Substitutions in a minibinder against Cas1

The target is CRISPR-associated protein Cas1 from Bacteroidota: MIKRTLYFGNPAYLKTANEQLVVDLKDEESKSASIEDIGIVILDHPQISITQALISKLLANNVALITCDATHHPVGLFLNLDGHTLQSQKFQAQVEVSIPLKSVPPGS

The starting binder is: SNALLIEMLRQVLQQFKESLGGDEEALESGNGDYEDFNKPEDEEEDEEERRERRRRAAKRILQFLKSMLEALEALQ

Here is the predicted structure of the unmutated complex.
């Protein structure tokens, strides 16, 4: 299954509805993408807003979220380690990592 | 553990490389997998400048992911 990489380089308001990543643009029709089809989201503009609900939904679907600073250098990465443990057979063969709670705290 | 994070970073790096399709053509292909998903209709920059900006961003993201992976591998 091919996963999409979505780059956001301009101001936008990002939210979720109906299992979609929804992009609200000031003077244009909203765009959307099915979160199940997304693998990576990149936020590269200081005027991008994103809801916590969307962040949660992206992580629950094992989407990697990359954030950039004002000089357009990537500086942050969000990953949900609990979700990936279930998908990695190589890691399960080496070490069983059972985390009864959701994961590493969101601690950017 | 570092082993889990390393494997996940390898998968993210591989996934990103696949989005690029290799080189310049991948960045320009119009594949919806790596494109500026919120470009406004009235732009201050022409399309060539936008493509160059995306290429610079892609290079920075590749270096960011590779650097994180190398740093974690060095902790093993």
């Amino acid at each position: 299954m091919i996963k999409r990489t979505l780059y956001f380089g301009n101001p936008a308001y990002l939210k979720t509805a109906n299992e979609q990543l929804v992009v609200d643009l000031k003077d244009e029709e909203s765009k959307s993408a099915s979160i199940e089809d997304i693998g990576i989201v990149i936020l590269d503009h200081p005027q991008i807003s994103i809801t916590q609900a969307l962040i949660s939904k992206l992580l629950a679907n094992n989407v990697a979220l990359i954030t950039c600073d004002a000089t357009h250098h990537p500086v942050g990465l969000f990953l949900n380690l609990d979700g990936h443990t279930l998908q990695s057979q190589k890691f399960q063969a080496q070490v069983e990592v059972s985390i009864p709670l959701k994961s590493v705290p969101p601690g950017s | 553990s570092n082993a889990l994070l390393i494997e996940m970073l390898r998968q993210v790096l591989q996934q990103f490389k696949e989005s690029l399709g290799g080189d310049e053509e991948a960045l320009e292909s119009g594949n919806g997998d790596y494109e500026d998903f919120n470009k406004p209709e009235d732009e201050e920059e022409d399309e060539e400048e936008r493509r160059e900006r995306r290429r610079r961003a892609a290079k920075r993201i590749l270096q960011f992911l590779k650097s994180m992976l190398e740093a974690l591998e060095a902790l093993q």

Every structure and effect on binding here comes from computation, not experiment.

Q: Are the binder substitutions D42E and A57V likely to harm binding?

A: No, they are predicted to help, and this variant becomes the working design. In the binder's third helix, Val57 meets target Tyr7 as alanine did, but with more nonpolar surface. Nearby, binder Arg53 and Arg60 gain hydrogen bonds to the backbone of target Gly9 and Thr71, respectively. Loop position 42 has no lasting contact before or after, so valine seems the likelier contributor.

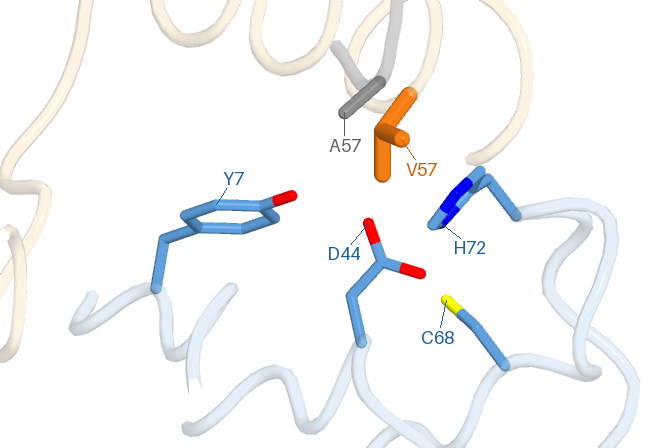
A57V is shown with the old side chain gray, the new one orange, and target Tyr7, Asp44, Cys68 and His72 blue. The close-ups each come from a single predicted structure, whose polar contacts are dashed; the text follows the consensus of the predictions, so the two can differ.

Q: Is the predicted effect of M8V, F16N and Y34M on affinity positive, negative, or null?

A: Strongly negative. In the binder's first helix, Val8 keeps methionine's contacts with target Leu79 and Leu81. Binder Phe16 lay against target Thr5, Ile40 and Ile42, whereas Asn16 reaches Gly39 and Ile40. On the binder's strand, Met34 retains target Tyr7 and adds Thr5 and Ile42. Removing aromatic rings from this largely nonpolar surface may explain the loss.

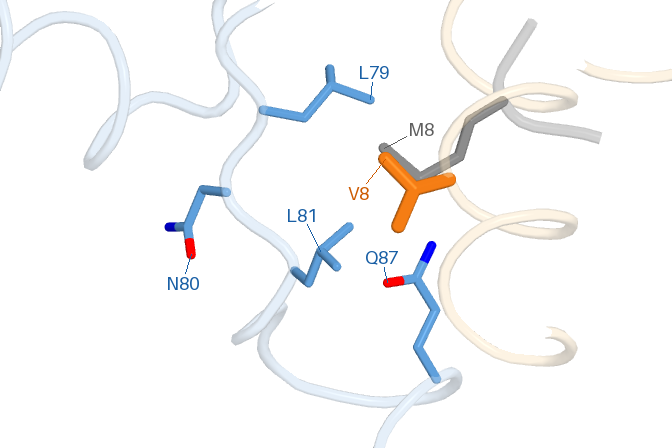
M8V is shown with target Leu79, Asn80, Leu81 and Gln87.

Q: Hypothetically, would F16E with F37D make the working design worse or better at binding?

A: Much worse, by prediction. Binder Glu16 only grazes target Thr5 and Ile40. In a binder loop, Asp37 forms a salt bridge with target Arg4 and keeps Leu6 and Phe8, but gives up phenylalanine's other contacts, including Val23. Binder positions 35 and 37 both lose their backbone bonds to target Tyr7. Carboxylates are costly to strip of water and probably suit these nonpolar sites poorly.

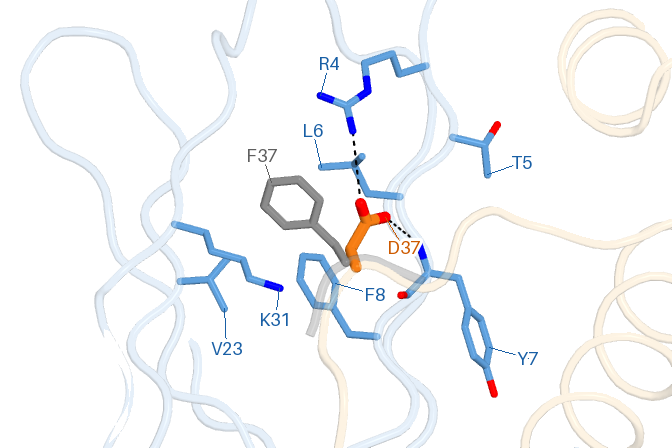
F37D is shown with target Arg4, Leu6, Tyr7, Phe8 and Val23.

Q: True or false: relative to the working design, L4S with P40K would favor binding.

A: False; predicted binding is about the same, and neither is kept. In the first helix, Ser4 loses leucine's contact with target His84. Binder loop residue Pro40 rested on target Asn10, while lysine just brushes Asn10 and Glu28. Neither original contact appears important.

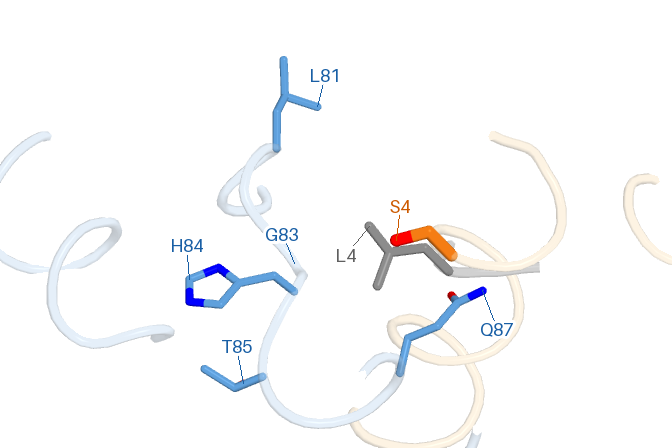
L4S is shown with target Leu81, His84 and Gln87.

Q: Is the combination of L4I, S19D and Y34R deleterious to binding?

A: Yes, it is predicted to be deleterious. In the first helix, Ile4 loses target His84, while Asp19 keeps serine's hydrogen bond to target Thr5 and adds a bond to its backbone. Binder Arg34 finds no stable partner where tyrosine lay against target Tyr7. That lost packing may outweigh the added hydrogen bond.

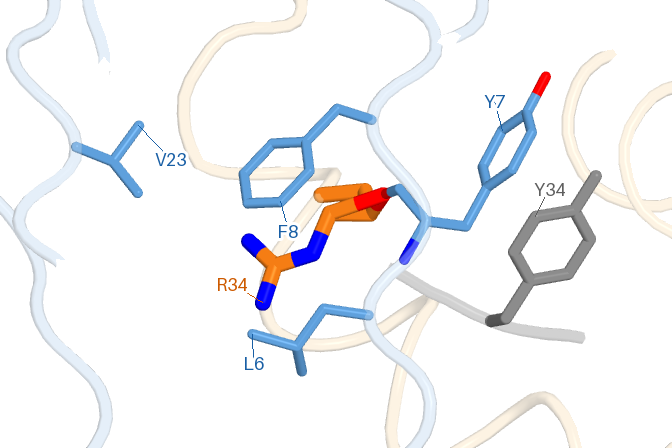
Y34R is shown with target Leu6, Tyr7, Phe8 and Val23, with the old binder overlaid on the new pose.

Q: Are S19D, D36E and R53P together likely to harm binding?

A: Yes, the predicted harm is large. Binder Asp19 again bonds to target Thr5, and strand residue Glu36 keeps target Tyr7 while adding a hydrogen bond to Asn10. Binder Pro53 loses arginine's contacts with target Gly9 and His72. Proline lacks the amide hydrogen used in helical bonding, so it may also distort the third helix.

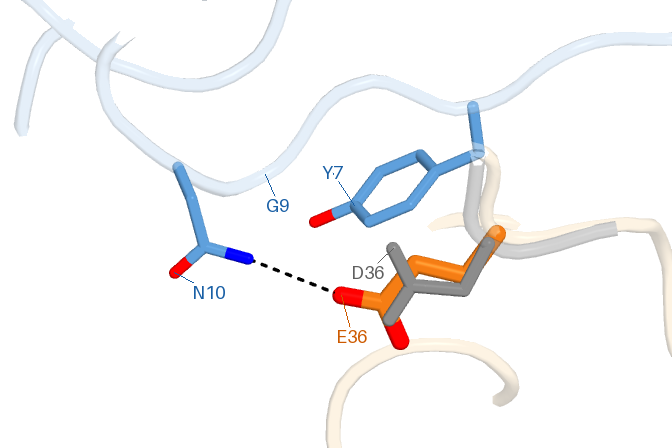
D36E is shown with target Tyr7, Gly9 and Asn10.

Q: Is the computed effect of M8K, S29K and D33N on affinity positive, negative, or null?

A: Positive, and all three enter the working design. Binder Lys8 gives up target Leu79 but stays against Leu81, and hydrogen-bonds to Asn62 and the Asn80 backbone. Loop residue Asn33, unlike the preceding design's aspartate, touches target Ile2 and pairs with the Thr5 backbone, as binder Glu35 now also does. Position 29, in the second helix, remains without a stable contact. Fuller pairing along the target's strand could explain the gain, though no substitution is tested alone.

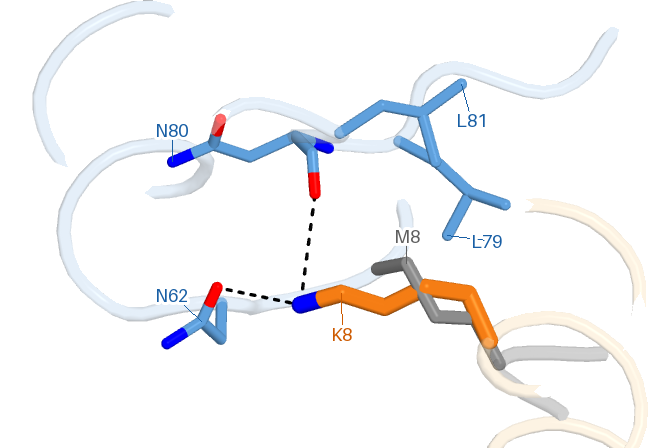
M8K is shown with target Asn62, Leu79, Asn80 and Leu81.

Q: Would Q15W, Y34V and L65Y be expected to make binding worse or better?

A: Far worse. In the first helix, Trp15 keeps target Gly39 but loses glutamine's contacts with Lys3 and Ile40. Binder Val34 holds target Thr5 but loses Tyr7, and binder Asn33 no longer pairs with the target backbone. In the third helix, Tyr65 reaches target Ile66 and Leu77, where leucine only skimmed Leu77. This added contact apparently cannot offset the disturbance elsewhere.

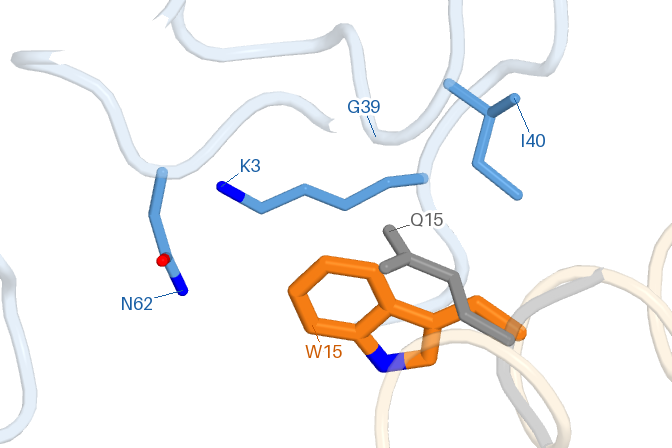
Q15W is shown with target Lys3, Gly39, Ile40 and Asn62.

Q: True or false: L4A, R54K and R60Y would improve on the working design's binding.

A: False; modelled binding is essentially unaffected, and the variant is set aside. Binder Ala4 retains little of leucine's contact with target Leu81. In the third helix, Lys54 meets target Tyr7 as arginine did, while Tyr60 trades hydrogen bonds to the backbone of target Thr71 and His72 for packing on His72, keeping His73 and Pro74. Binder Lys8 also loses its hydrogen bonds, suggesting that they are dispensable.

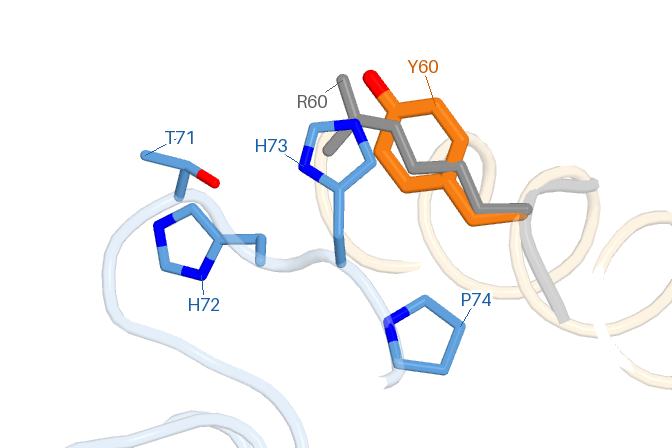
R60Y is shown with target Thr71, His72, His73 and Pro74.

Q: Is L4I with D36V predicted to be deleterious to binding?

A: Yes, deleterious. Binder position 4 shifts from target Leu81 to Leu86, and Val36 settles against target Tyr7, which aspartate hardly reached. Binder Phe37 loses target Lys31, Ser32 and Ala33, while binder Met68 gains target Leu77. These mixed changes do not clearly explain the decline.

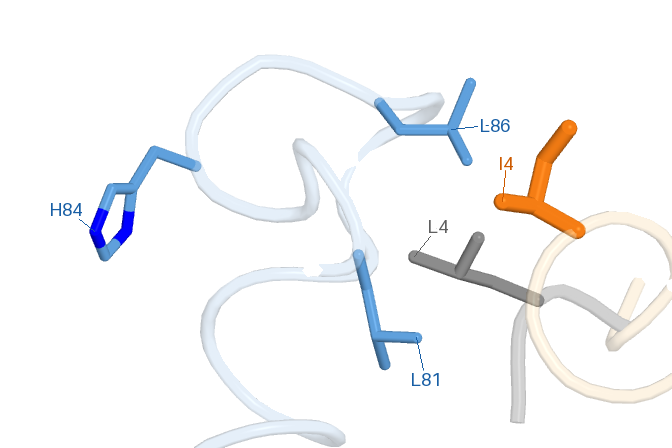
L4I is shown with target Leu81, His84 and Leu86.

Q: Is Q11R with K39A likely to be harmful to binding?

A: No, it is predicted to be neutral and is not carried forward. In the first helix, Arg11 hydrogen-bonds to the backbone of target Asn62, where glutamine had no lasting partner. Loop position 39 only brushes target Asn10 either way. The new bond may do little more than replace one with water.

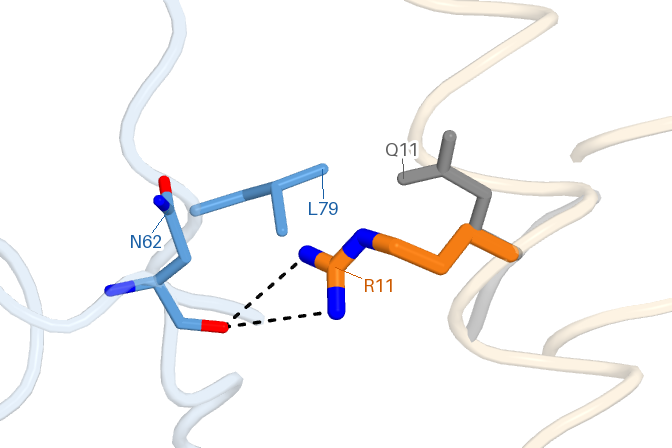
Q11R is shown with target Asn62 and Leu79.

Q: Is the modelled effect of R54M and F64A on affinity positive, negative, or null?

A: Roughly null, so the working design stands. Binder Met54 preserves arginine's contact with target Tyr7, plausibly because both offer a long carbon chain. Further along the third helix, Ala64 loses phenylalanine's contacts with target Pro74, Val75 and Gly76. Either that ring contributes little or methionine compensates for it.

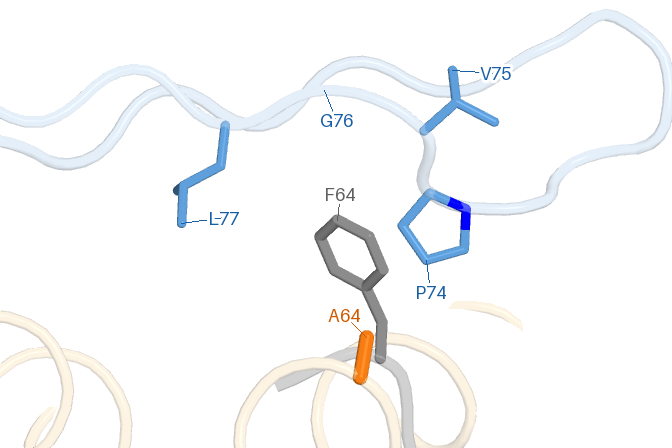
F64A is shown with target Pro74, Val75, Gly76 and Leu77.

Q: Hypothetically, would N38L with E41K make this binder worse or better at binding?

A: Neither, by prediction, and the pair is not adopted. Binder loop residue Asn38 hydrogen-bonded to the backbone of target Gly9 and Asn10. Leucine's side chain cannot, but it stays against target Phe8 and Asn10 and adds Val23 and Leu25, perhaps an even exchange of polar for nonpolar contact. Binder Lys41 loses only a marginal touch on target Glu28.

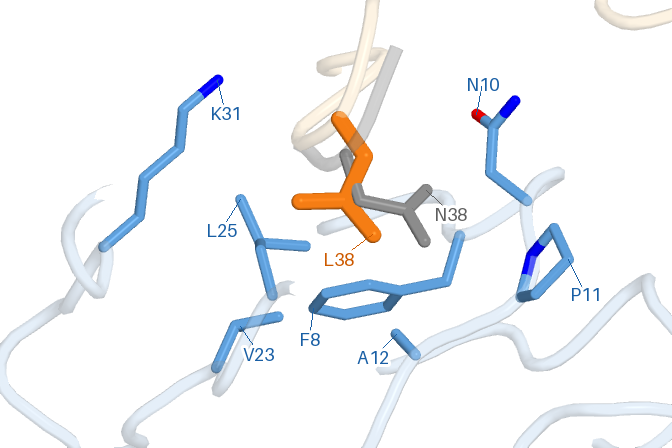
N38L is shown with target Phe8, Asn10, Val23 and Leu25.

Q: True or false: relative to the working design, Q15I with E35I would favor binding.

A: False; computed binding hardly changes, and neither is retained. Binder Ile15 keeps target Ile40 but loses Lys3 and Gly39. On the binder's strand, Ile35 replaces glutamate's salt bridge to target Arg4 with packing, while the backbone bonds to Thr5 and Tyr7 persist. Isoleucine suits strands, and the pairing seems to matter more here than the charge.

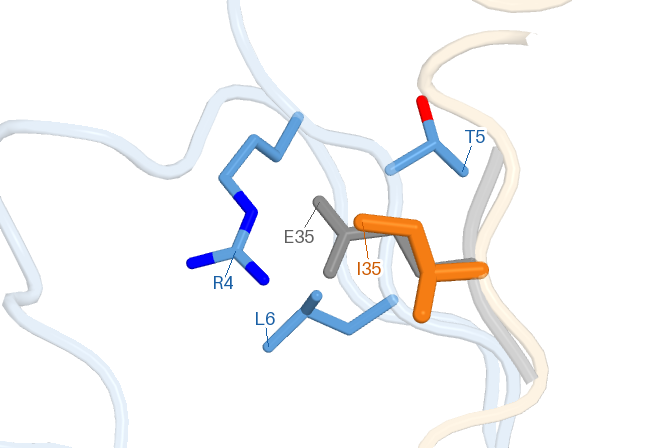
E35I is shown with target Arg4, Thr5 and Leu6.

Q: Are S19T, E35I and R54E together deleterious to binding?

A: Yes, predicted binding weakens. Binder Thr19 preserves the hydrogen bond to target Thr5, and Ile35 again keeps its backbone pairing. Binder Glu54 loses arginine's contact with target Tyr7, and binder Phe16 slips off target Ile42. Since E35I is tolerated in the previous variant, suspicion falls on the acid at position 54 or the branched side chain at position 19.

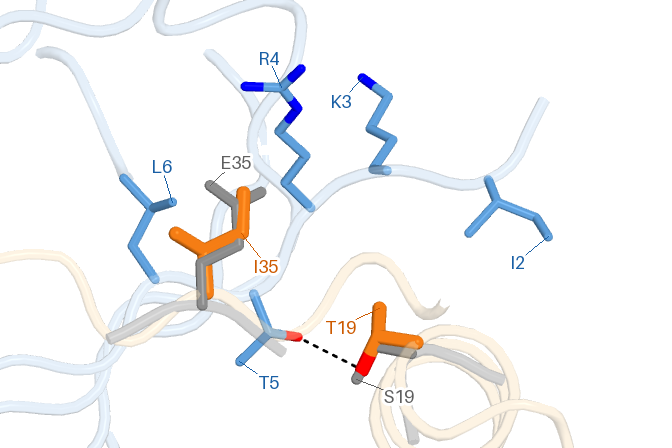
E35I and S19T are shown with target Ile2, Lys3, Arg4, Thr5 and Leu6.

Q: Is E35I with F37A likely to harm binding?

A: No, the prediction is neutral, and the working design is unchanged. Binder Ile35 again gives up the salt bridge to target Arg4. Binder Ala37 loses target Val23, Lys31, Ser32 and Ala33 but keeps Leu6, Phe8 and the backbone bond to Tyr7. The ring thus appears dispensable, and the earlier loss with F16E and F37D more likely reflects the missing Phe16, the added charges or broken pairing.

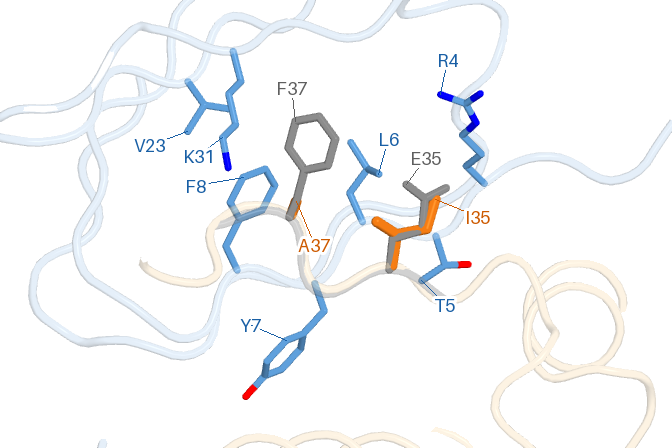
F37A and E35I are shown with target Arg4, Thr5, Leu6, Tyr7, Phe8 and Val23.

The best design overall carries M8K, S29K, D33N, D42E and A57V, and is predicted to bind far better than the start: SNALLIEKLRQVLQQFKESLGGDEEALEKGNGNYEDFNKPEEEEEDEEERRERRRRVAKRILQFLKSMLEALEALQ

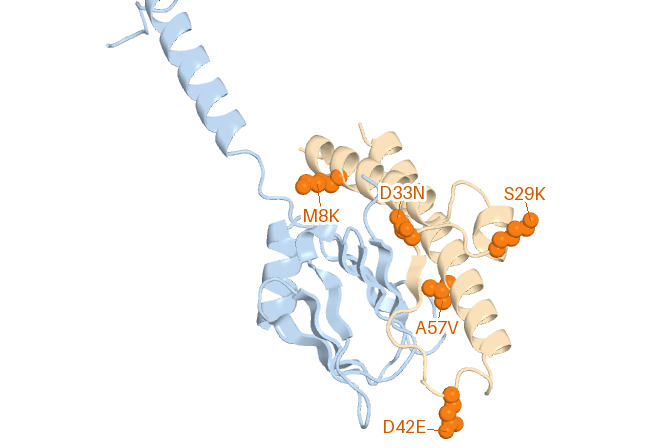
The final complex is shown with the target pale blue, the binder pale orange, and side chains that differ from the start as orange spheres.

The predictions favor a binder whose backbone, at positions 33, 35 and 37, pairs with target Thr5 and Tyr7. Around that pairing they favor aromatic Phe16 against target Ile40 and Ile42, small polar Ser19 beside target Thr5, and Arg53 beside target His72. Target Tyr7 is best covered by binder Tyr34, Val57 and a long, nonacidic side chain at 54. Binder Lys8 and Asn33 belong to an improved variant, though grouped substitutions leave individual credit uncertain.

The predictions disfavor variants with polar replacements for binder Phe16, proline at 53, isoleucine at 4, acids at 37 or 54, or any tested replacement of Ser19, Tyr34 or Asp36. They tolerate alanine at binder positions 4, 37 and 64, so a visible contact is not always a needed one.